# Editing a nanobody against a Peronosporaceae L-dopachrome isomerase

The surface this nanobody covers on its target, an L-dopachrome isomerase from Peronosporaceae, is largely hydrophobic. It spans the target's N-terminal methionine, a loop bearing phenylalanines, a neighbouring isoleucine and valine, and the proline-rich C-terminal tail. All structures here are computed, and the effect of each edit is inferred from a model's assessment of the interface rather than measured.

Target sequence: MPYASVTSNVARCSVDYSAASTAIAETLEESLGFPAQFMMVELNLDVPMILGLNDEPTAYAQVRCIGRIDAERNPKTIAALTKTISEHLKVPAERVYVVLESVKVGNWGANGTTVIPPTN

Starting nanobody: QVQLVESGGGLVQAGGSLRLSCAASGLTSRIFFAGWFRQAPGKEREFVAAIFIGGSTVYADSVKGRFTISRDNSKNTQYLQMNSLKPEDTAVYYCAAAELSGWLSSEKDYYWGQGTQVTVSS

Modelled complex:
């Protein structure tokens, strides 16, 4: 049940939204091991942003997943996601920030319940 | 009627290994979730490990690096390999599962095994 939010100052009209969203979901399937059909991807484009005190193209990605976020995996996940974002949004890789947050499995809900059985 | 049956529990000395099995019968669709929980006397049942559809695995912090969950879809059997066992791992271990079809519907059912005792002596 991974979730990715990608925010950027690039223009919505300059991005193939469907292709970018799909590519991000497929990148995270490879990196996190959940099928893309369970991936939620949010693109927020045309957002006022700066990095380094200027408004050149930049992007911020926030990824949450139940597990699969750790020191051994993170470098490959960050590299792959940065590449996909840079290619599809036309943002230089050095202007892409990625944050990975591991969520305890008991704290993830879907379809009105936790993804694992309640403990009791 | 889905039934889960655990086996492989027993008594082992600290530092030893055990492999638990959980055989599923009566499945009508793919498994969305397969997992292991444990309950020590006087404590609440706690999550140990899970394997999700697609093969992604998740572990409780207390067992990471020592326990490995796997699943053989052709036999509808999930396994928990437990290495470097500690007295703190002593508990009744329960397997659990949910079918994809039940997960996608409003009728969410989890299936549970009867439990198998694991005792780790110091």
């Amino acid at each position: 049940m991974p979730y990715a939010s990608v925010t950027s100052n690039v223009a919505r009209c300059s991005v193939d939204y469907s292709a970018a969203s799909t590519a991000i979901a497929e990148t995270l399937e490879e990196s996190l091991g959940f099928p893309a059909q369970f991936m939620m991807v949010e693109l927020n484009l045309d957002v006022p942003m700066i990095l380094g005190l200027n408004d050149e193209p930049t992007a911020y990605a926030q990824v949450r997943c139940i597990g699969r976020i750790d020191a051994e995996r993170n470098p490959k996940t960050i590299a792959a996601l940065t590449k996909t974002i840079s290619e599809h949004l036309k943002v230089p890789a050095e202007r892409v920030y990625v944050v990975l947050e591991s969520v305890k499995v008991g704290n993830w809900g879907a379809n009105g319940t936790t993804v694992i059985p309640p403990t009791n | 009627q889905v039934q889960l049956v655990e086996s492989g529990g027993g008594l082992v000395q600290a530092g030893g290994s055990l492999r638990l099995s959980c055989a599923a019968s009566g499945l009508t669709s793919r498994i969305f979730f397969a997992g292991w929980f444990r309950q020590a006397p006087g404590k609440e049942r706690e999550f140990v490990a899970a394997i999700f559809i697609g093969g992604s695995t998740v572990y409780a912090d207390s067992v990471k690096g020592r326990f490995t969950i796997s699943r053989d879809n052709s036999k509808n059997t999930q396994y928990l390999q437990m290495n470097s066992l500690k007295p703190e791992d002593t508990a009744v271990y329960y397997c659990a599962a949910a079918e994809l079809s039940g997960w996608l519907s409003s009728e969410k059912d989890y299936y549970w095994g009867q439990g198998t005792q694991v005792t780790v002596s110091s």

Numbering is sequential along each chain and follows no antibody scheme. Every edit is in the binder, and each mutant is built on and compared with the working design, the best so far.

## 1. F32L/I53T/T57L

Binder F32 in CDR1 rests against target M1 and F38. In CDR2, I53 also meets target F38, while T57 grazes target R68. Predicted affinity falls sharply, and the model cannot place the mutant reliably. Thinner hydrophobic cover over target F38 is a plausible cause, though no edit is isolated.

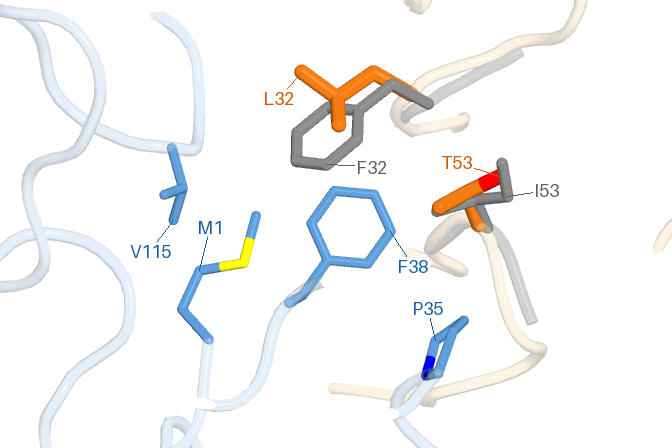
F32L/I53T overlaid on the earlier pose near target M1, P35 and F38, with old side chains gray, new ones orange and target residues blue. Only one of the repeated predictions is pictured each time, with dashes for its possible hydrogen bonds; the description keeps to bonds found in a majority of the models.

## 2. W103T

Binder W103 in CDR3 lies across target A110, T113 and V115, its backbone hydrogen-bonded to target N111. The mutant comes out far behind in the prediction, with no dependable pose. Short, polar, β-branched threonine may suit neither this patch nor the local backbone shape.

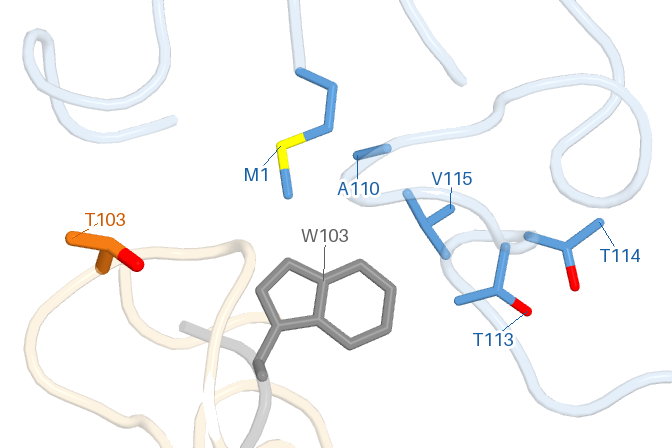
W103T overlaid on the earlier pose near target A110, T113 and V115.

## 3. F52R/V58I

In CDR2, binder F52 sits among target F34, I66, V105 and V115, and V58 shares target I66 and V105. Predicted affinity drops steeply and the placement becomes uncertain. Burying a charge among these nonpolar residues is probably costly, although V58I may contribute.

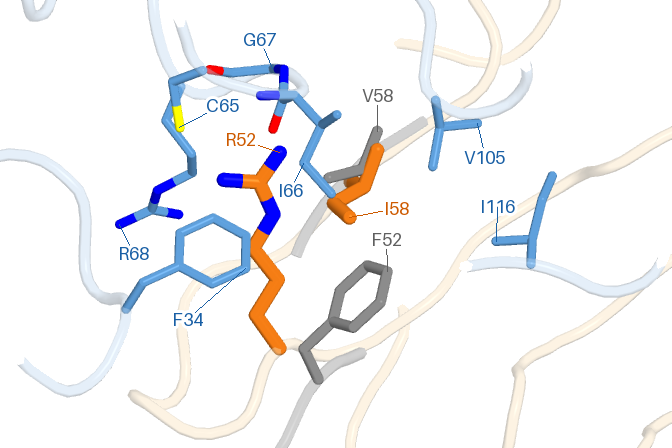
F52R/V58I overlaid on the earlier pose near target F34, I66 and V105.

## 4. F33I

Binder F33 in CDR1 presses against I116 and P117 of the target's tail. The prediction puts this mutant behind, without a trustworthy pose. Isoleucine is hydrophobic too, but it lacks the flat aromatic face that often pairs well with proline.

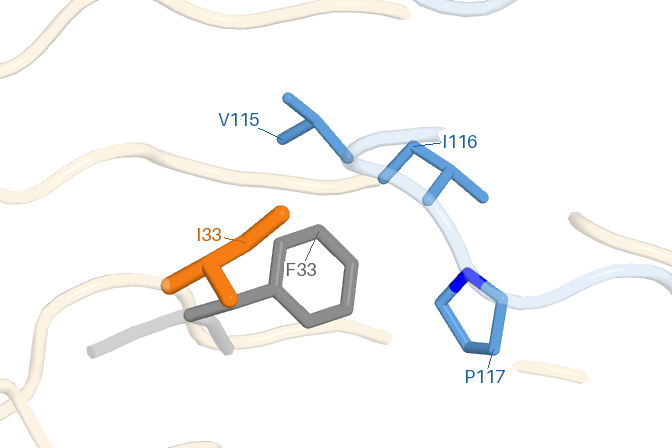
F33I beside target V115, I116 and P117.

## 5. F33A

The same binder ring, in contact with target I116 and P117, is cut to a methyl group. Predicted affinity falls. A33 only brushes target V115 and I116 and misses P117, suggesting that the tail needs a larger partner.

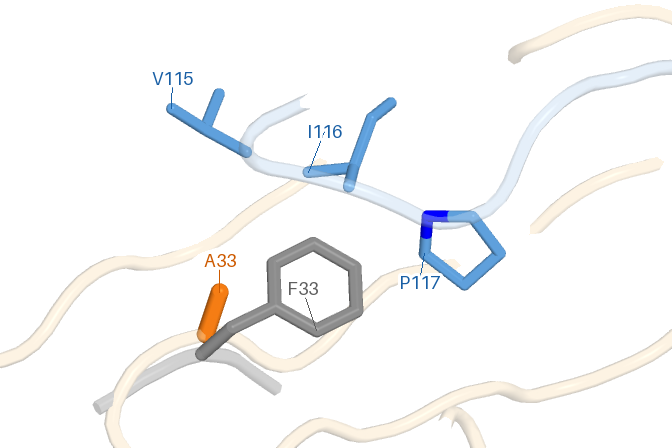
F33A beside target V115, I116 and P117.

## 6. F32I/F33Y/S105N

Binder F32 covers target M1 and F38, F33 meets the tail, and the backbone of S105 in CDR3 hydrogen-bonds to target N111. A large fall in predicted affinity follows, and no reliable complex emerges. Losing a ring at 32 or crowding the tail with a hydroxyl could be responsible, but neither can be separated from S105N.

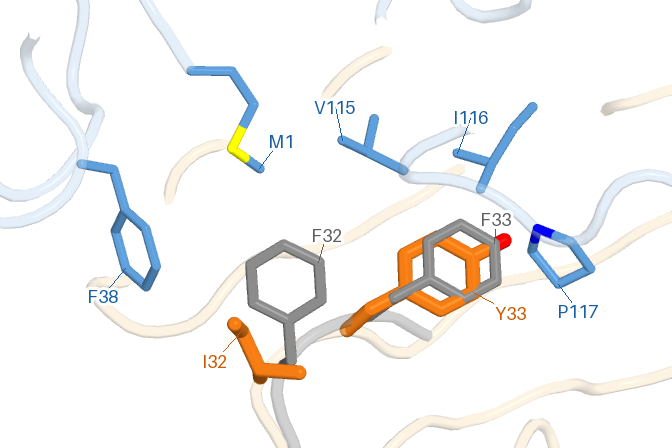
F32I/F33Y near target M1, F38, I116 and P117.

## 7. F33I/I53M

Binder F33 touches target I116 and P117, and I53 touches target F38. This pair comes out far behind in the prediction, with its placement unresolved. The deficit exceeds that of F33I alone, so flexible methionine may be a poorer partner for target F38 than isoleucine.

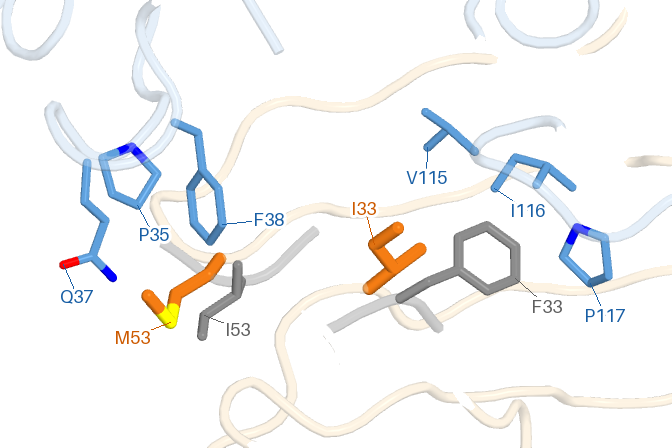
F33I/I53M near target P35, F38, I116 and P117.

## 8. T57D

Binder T57 has only glancing contact with target R68. With aspartate here, predicted affinity rises, and the mutant becomes the working design. D57 makes no persistent target contact, and binder Y110 loses its hydrogen bond to the backbone of target T114. The contacts do not explain the gain, though longer-range attraction to the arginine might.

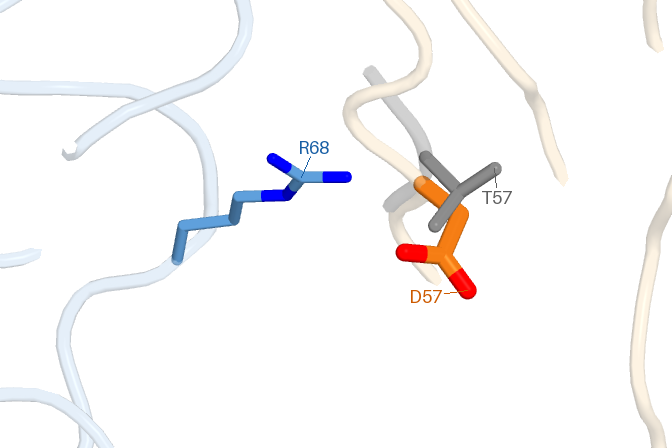
T57D beside target R68.

## 9. F52I

Binder F52 bridges target F34, I66, V105 and V115. The mutant trails far behind in the prediction and has no credible pose. Since this single edit keeps the position nonpolar, the ring's size and shape probably matter as well as its hydrophobicity.

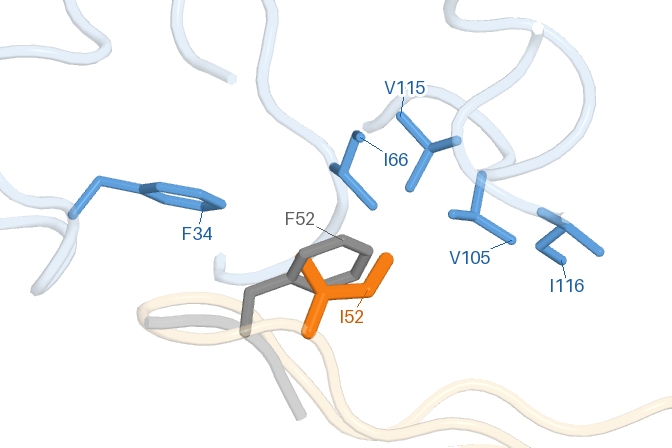
F52I among target F34, I66, V105 and V115.

## 10. F33M/S56R/Y110V

Binder F33 meets target I116 and P117, S56 in CDR2 lies against target F34 and R68, and Y110 in CDR3 touches target P117. Predicted affinity falls. R56 keeps those neighbours and adds a hydrogen bond to the backbone of target I66. V110 still reaches target P117, as does M33, which loses I116. Reduced cover of the tail, or a positive charge beside target R68, may outweigh the new bond.

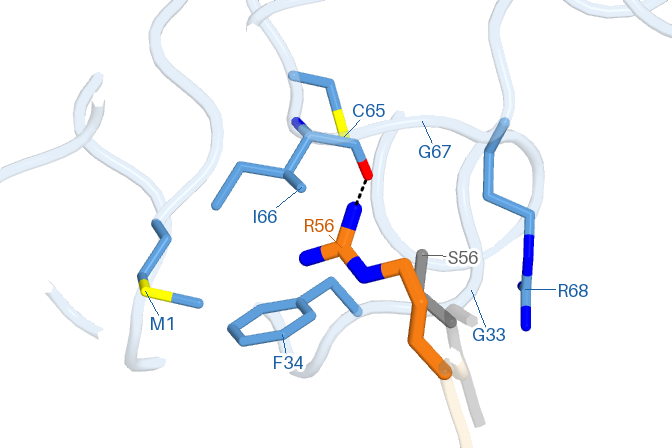
S56R near target F34, I66 and R68.

## 11. S56A/A98I

Binder S56 contacts target F34 and R68, whereas A98 in CDR3 has no lasting target contact. The pair comes out ahead in the prediction and is carried forward. A56 nestles against target G33 and F34, with a main-chain hydrogen bond to G33, and binder D57 now forms salt bridges with target R68 and R73. I98 stays clear of the target. Alanine may let CDR2 settle more favorably, but neither edit is tested alone.

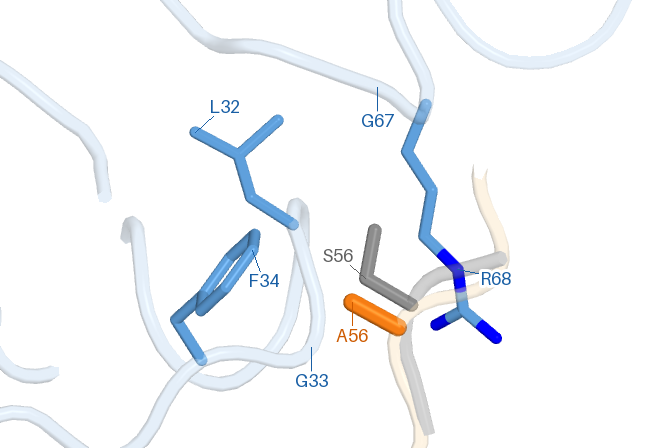
S56A near target G33, F34 and R68.

## 12. W103L

Binder W103 covers target A110, N111, T113 and V115 and bonds to N111 through its backbone. Predicted affinity is essentially unchanged, so the working design keeps tryptophan. L103 gives up the side-chain packing but retains the hydrogen bond, while CDR2 contacts rearrange. The indole seems dispensable here, and leucine may preserve a loop shape that threonine does not.

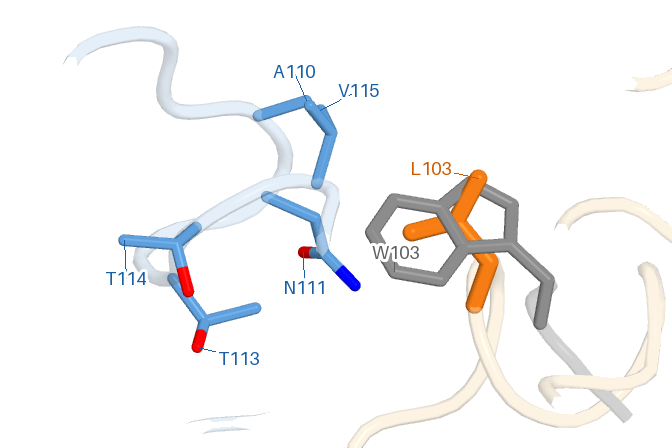
W103L beside target A110, N111, T113 and V115.

## 13. G54N/I98Q

Binder G54 in CDR2 skims target G33 and P35, and I98 has no stable target contact. The prediction places this mutant behind. N54 hydrogen-bonds to target L32, I66 and R68, while Q98 stays unengaged. However, the pose shifts, parting binder I53 from target P35 and F38, and binder framework F47 from target V105. The new polar bonds may not repay this lost packing, and I98Q may also play a part.

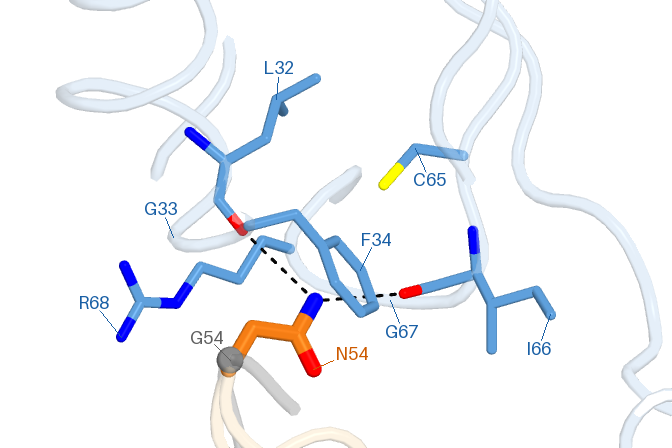
G54N near target L32, I66 and R68, with the old binder overlaid on the new pose.

## 14. A56S/D57T/K108N

Binder A56 adjoins target G33 and F34, D57 pairs with target R68 and R73, and K108 in CDR3 leans on target N111 and T113. Predicted affinity falls a long way. S56 hydrogen-bonds to the backbone of target I66 and N108 to target N111, but T57 merely grazes target G67. Loss of the salt bridges is a likely contributor, consistent with the earlier gain from T57D.

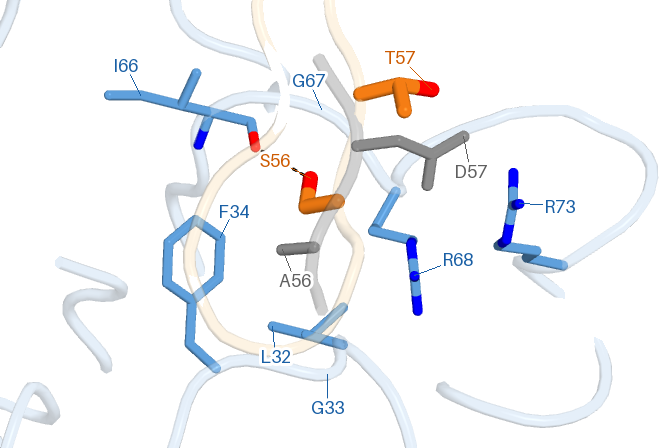
A56S/D57T near target G33, F34, R68 and R73.

## 15. L104R/K108P/D109E

In the binder's CDR3, L104 lightly touches target N111, K108 rests on target N111 and T113, and D109 has no persistent target contact. This mutant comes out ahead in the prediction and becomes the working design. R104 and P108 only skim target N111 and T113, respectively, and E109 remains unengaged. Elsewhere, binder framework F37 gains target I116, and CDR2 contacts rearrange around target R68. The edited residues' contacts do not explain the gain; proline may stiffen the loop, but its effect is not isolated.

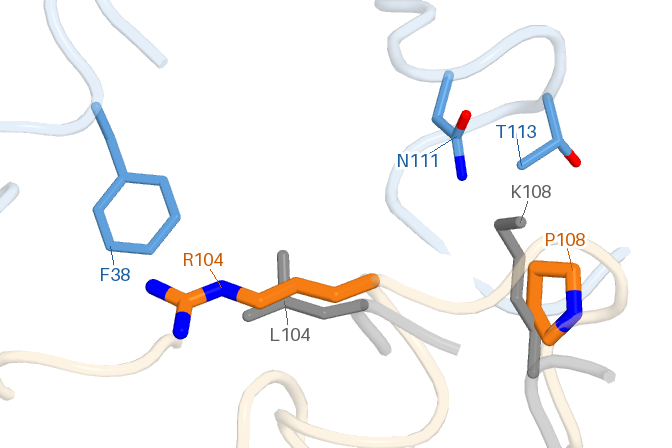
L104R/K108P near target F38, N111 and T113.

## 16. S101R/W103T/E107D

Binder W103 spans target A110 and T113 through V115, with its backbone bond to N111, while its CDR3 neighbours S101 and E107 make no lasting target contact. Predicted affinity falls. None of the new residues holds the target steadily, so both the packing and the hydrogen bond at 103 disappear. That echoes W103T alone, although the other edits may contribute.

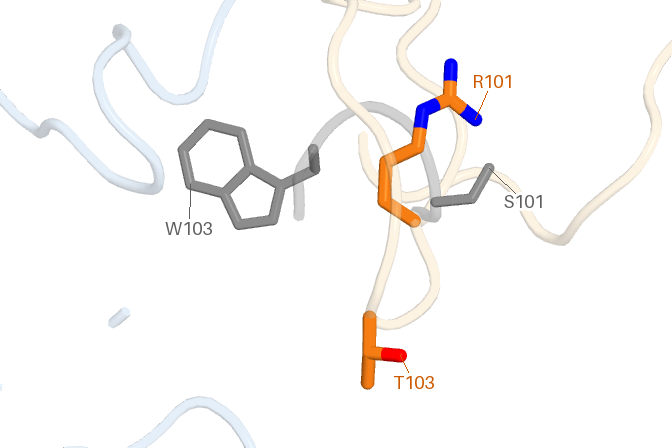
S101R/W103T, with the old binder overlaid on the new pose and no target residue close enough to draw.

## 17. F32A/F33Y/F52K

Binder F32 covers target M1 and F38, F33 meets the tail, and F52 contacts target M1, F34, I66, V105 and V115. The mutant finishes far behind in the prediction, with no reliable placement. Removing a ring and putting a charge into the hydrophobic cluster are both plausible causes.

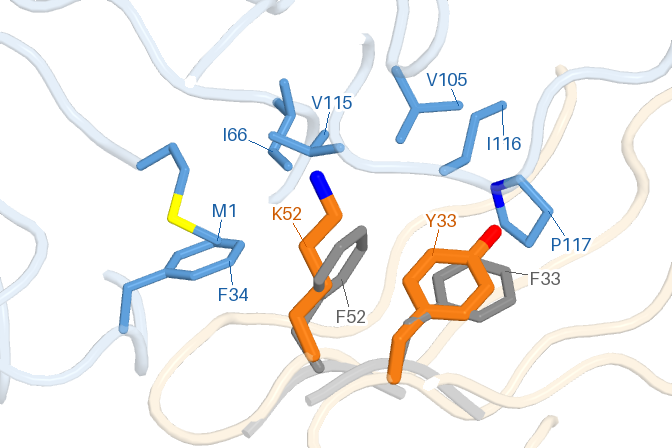
F33Y/F52K overlaid on the earlier pose near target F34, I66, V105, I116 and P117.

## The final design and what the target favors

The best design is mutant 15, carrying S56A/T57D/A98I/L104R/K108P/D109E. Its predicted affinity is far above that of the start, and its interface is modelled with confidence.

Final nanobody: QVQLVESGGGLVQAGGSLRLSCAASGLTSRIFFAGWFRQAPGKEREFVAAIFIGGADVYADSVKGRFTISRDNSKNTQYLQMNSLKPEDTAVYYCAAIELSGWRSSEPEYYWGQGTQVTVSS

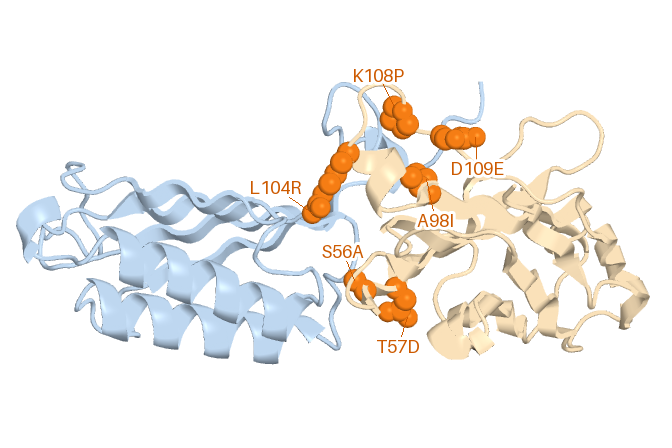
The final complex, with the target pale blue, the binder pale orange and side chains that differ from the start as orange spheres.

The predictions favor a hydrophobic, largely aromatic core. Binder F52 suits the cluster around target F34, I66, V105 and V115, and binder F33 suits target I116 and P117; isoleucine replaces neither. Binder F32 and I53 cover target F38, although their edits were only tried in combination. Binder F37, F47, I98, Y110 and W112 also line the tail.

At the rim, the predictions favor aspartate at binder 57, facing target R68, and, less certainly, a small alanine at 56. Binder 103 accepts tryptophan or leucine, both of which keep the backbone bond to target N111. The changes to avoid, by these predictions, are aliphatic or charged residues at binder 52, loss of the ring at 33, threonine at 103, and new polar bonds gained at the expense of hydrophobic packing or salt bridges.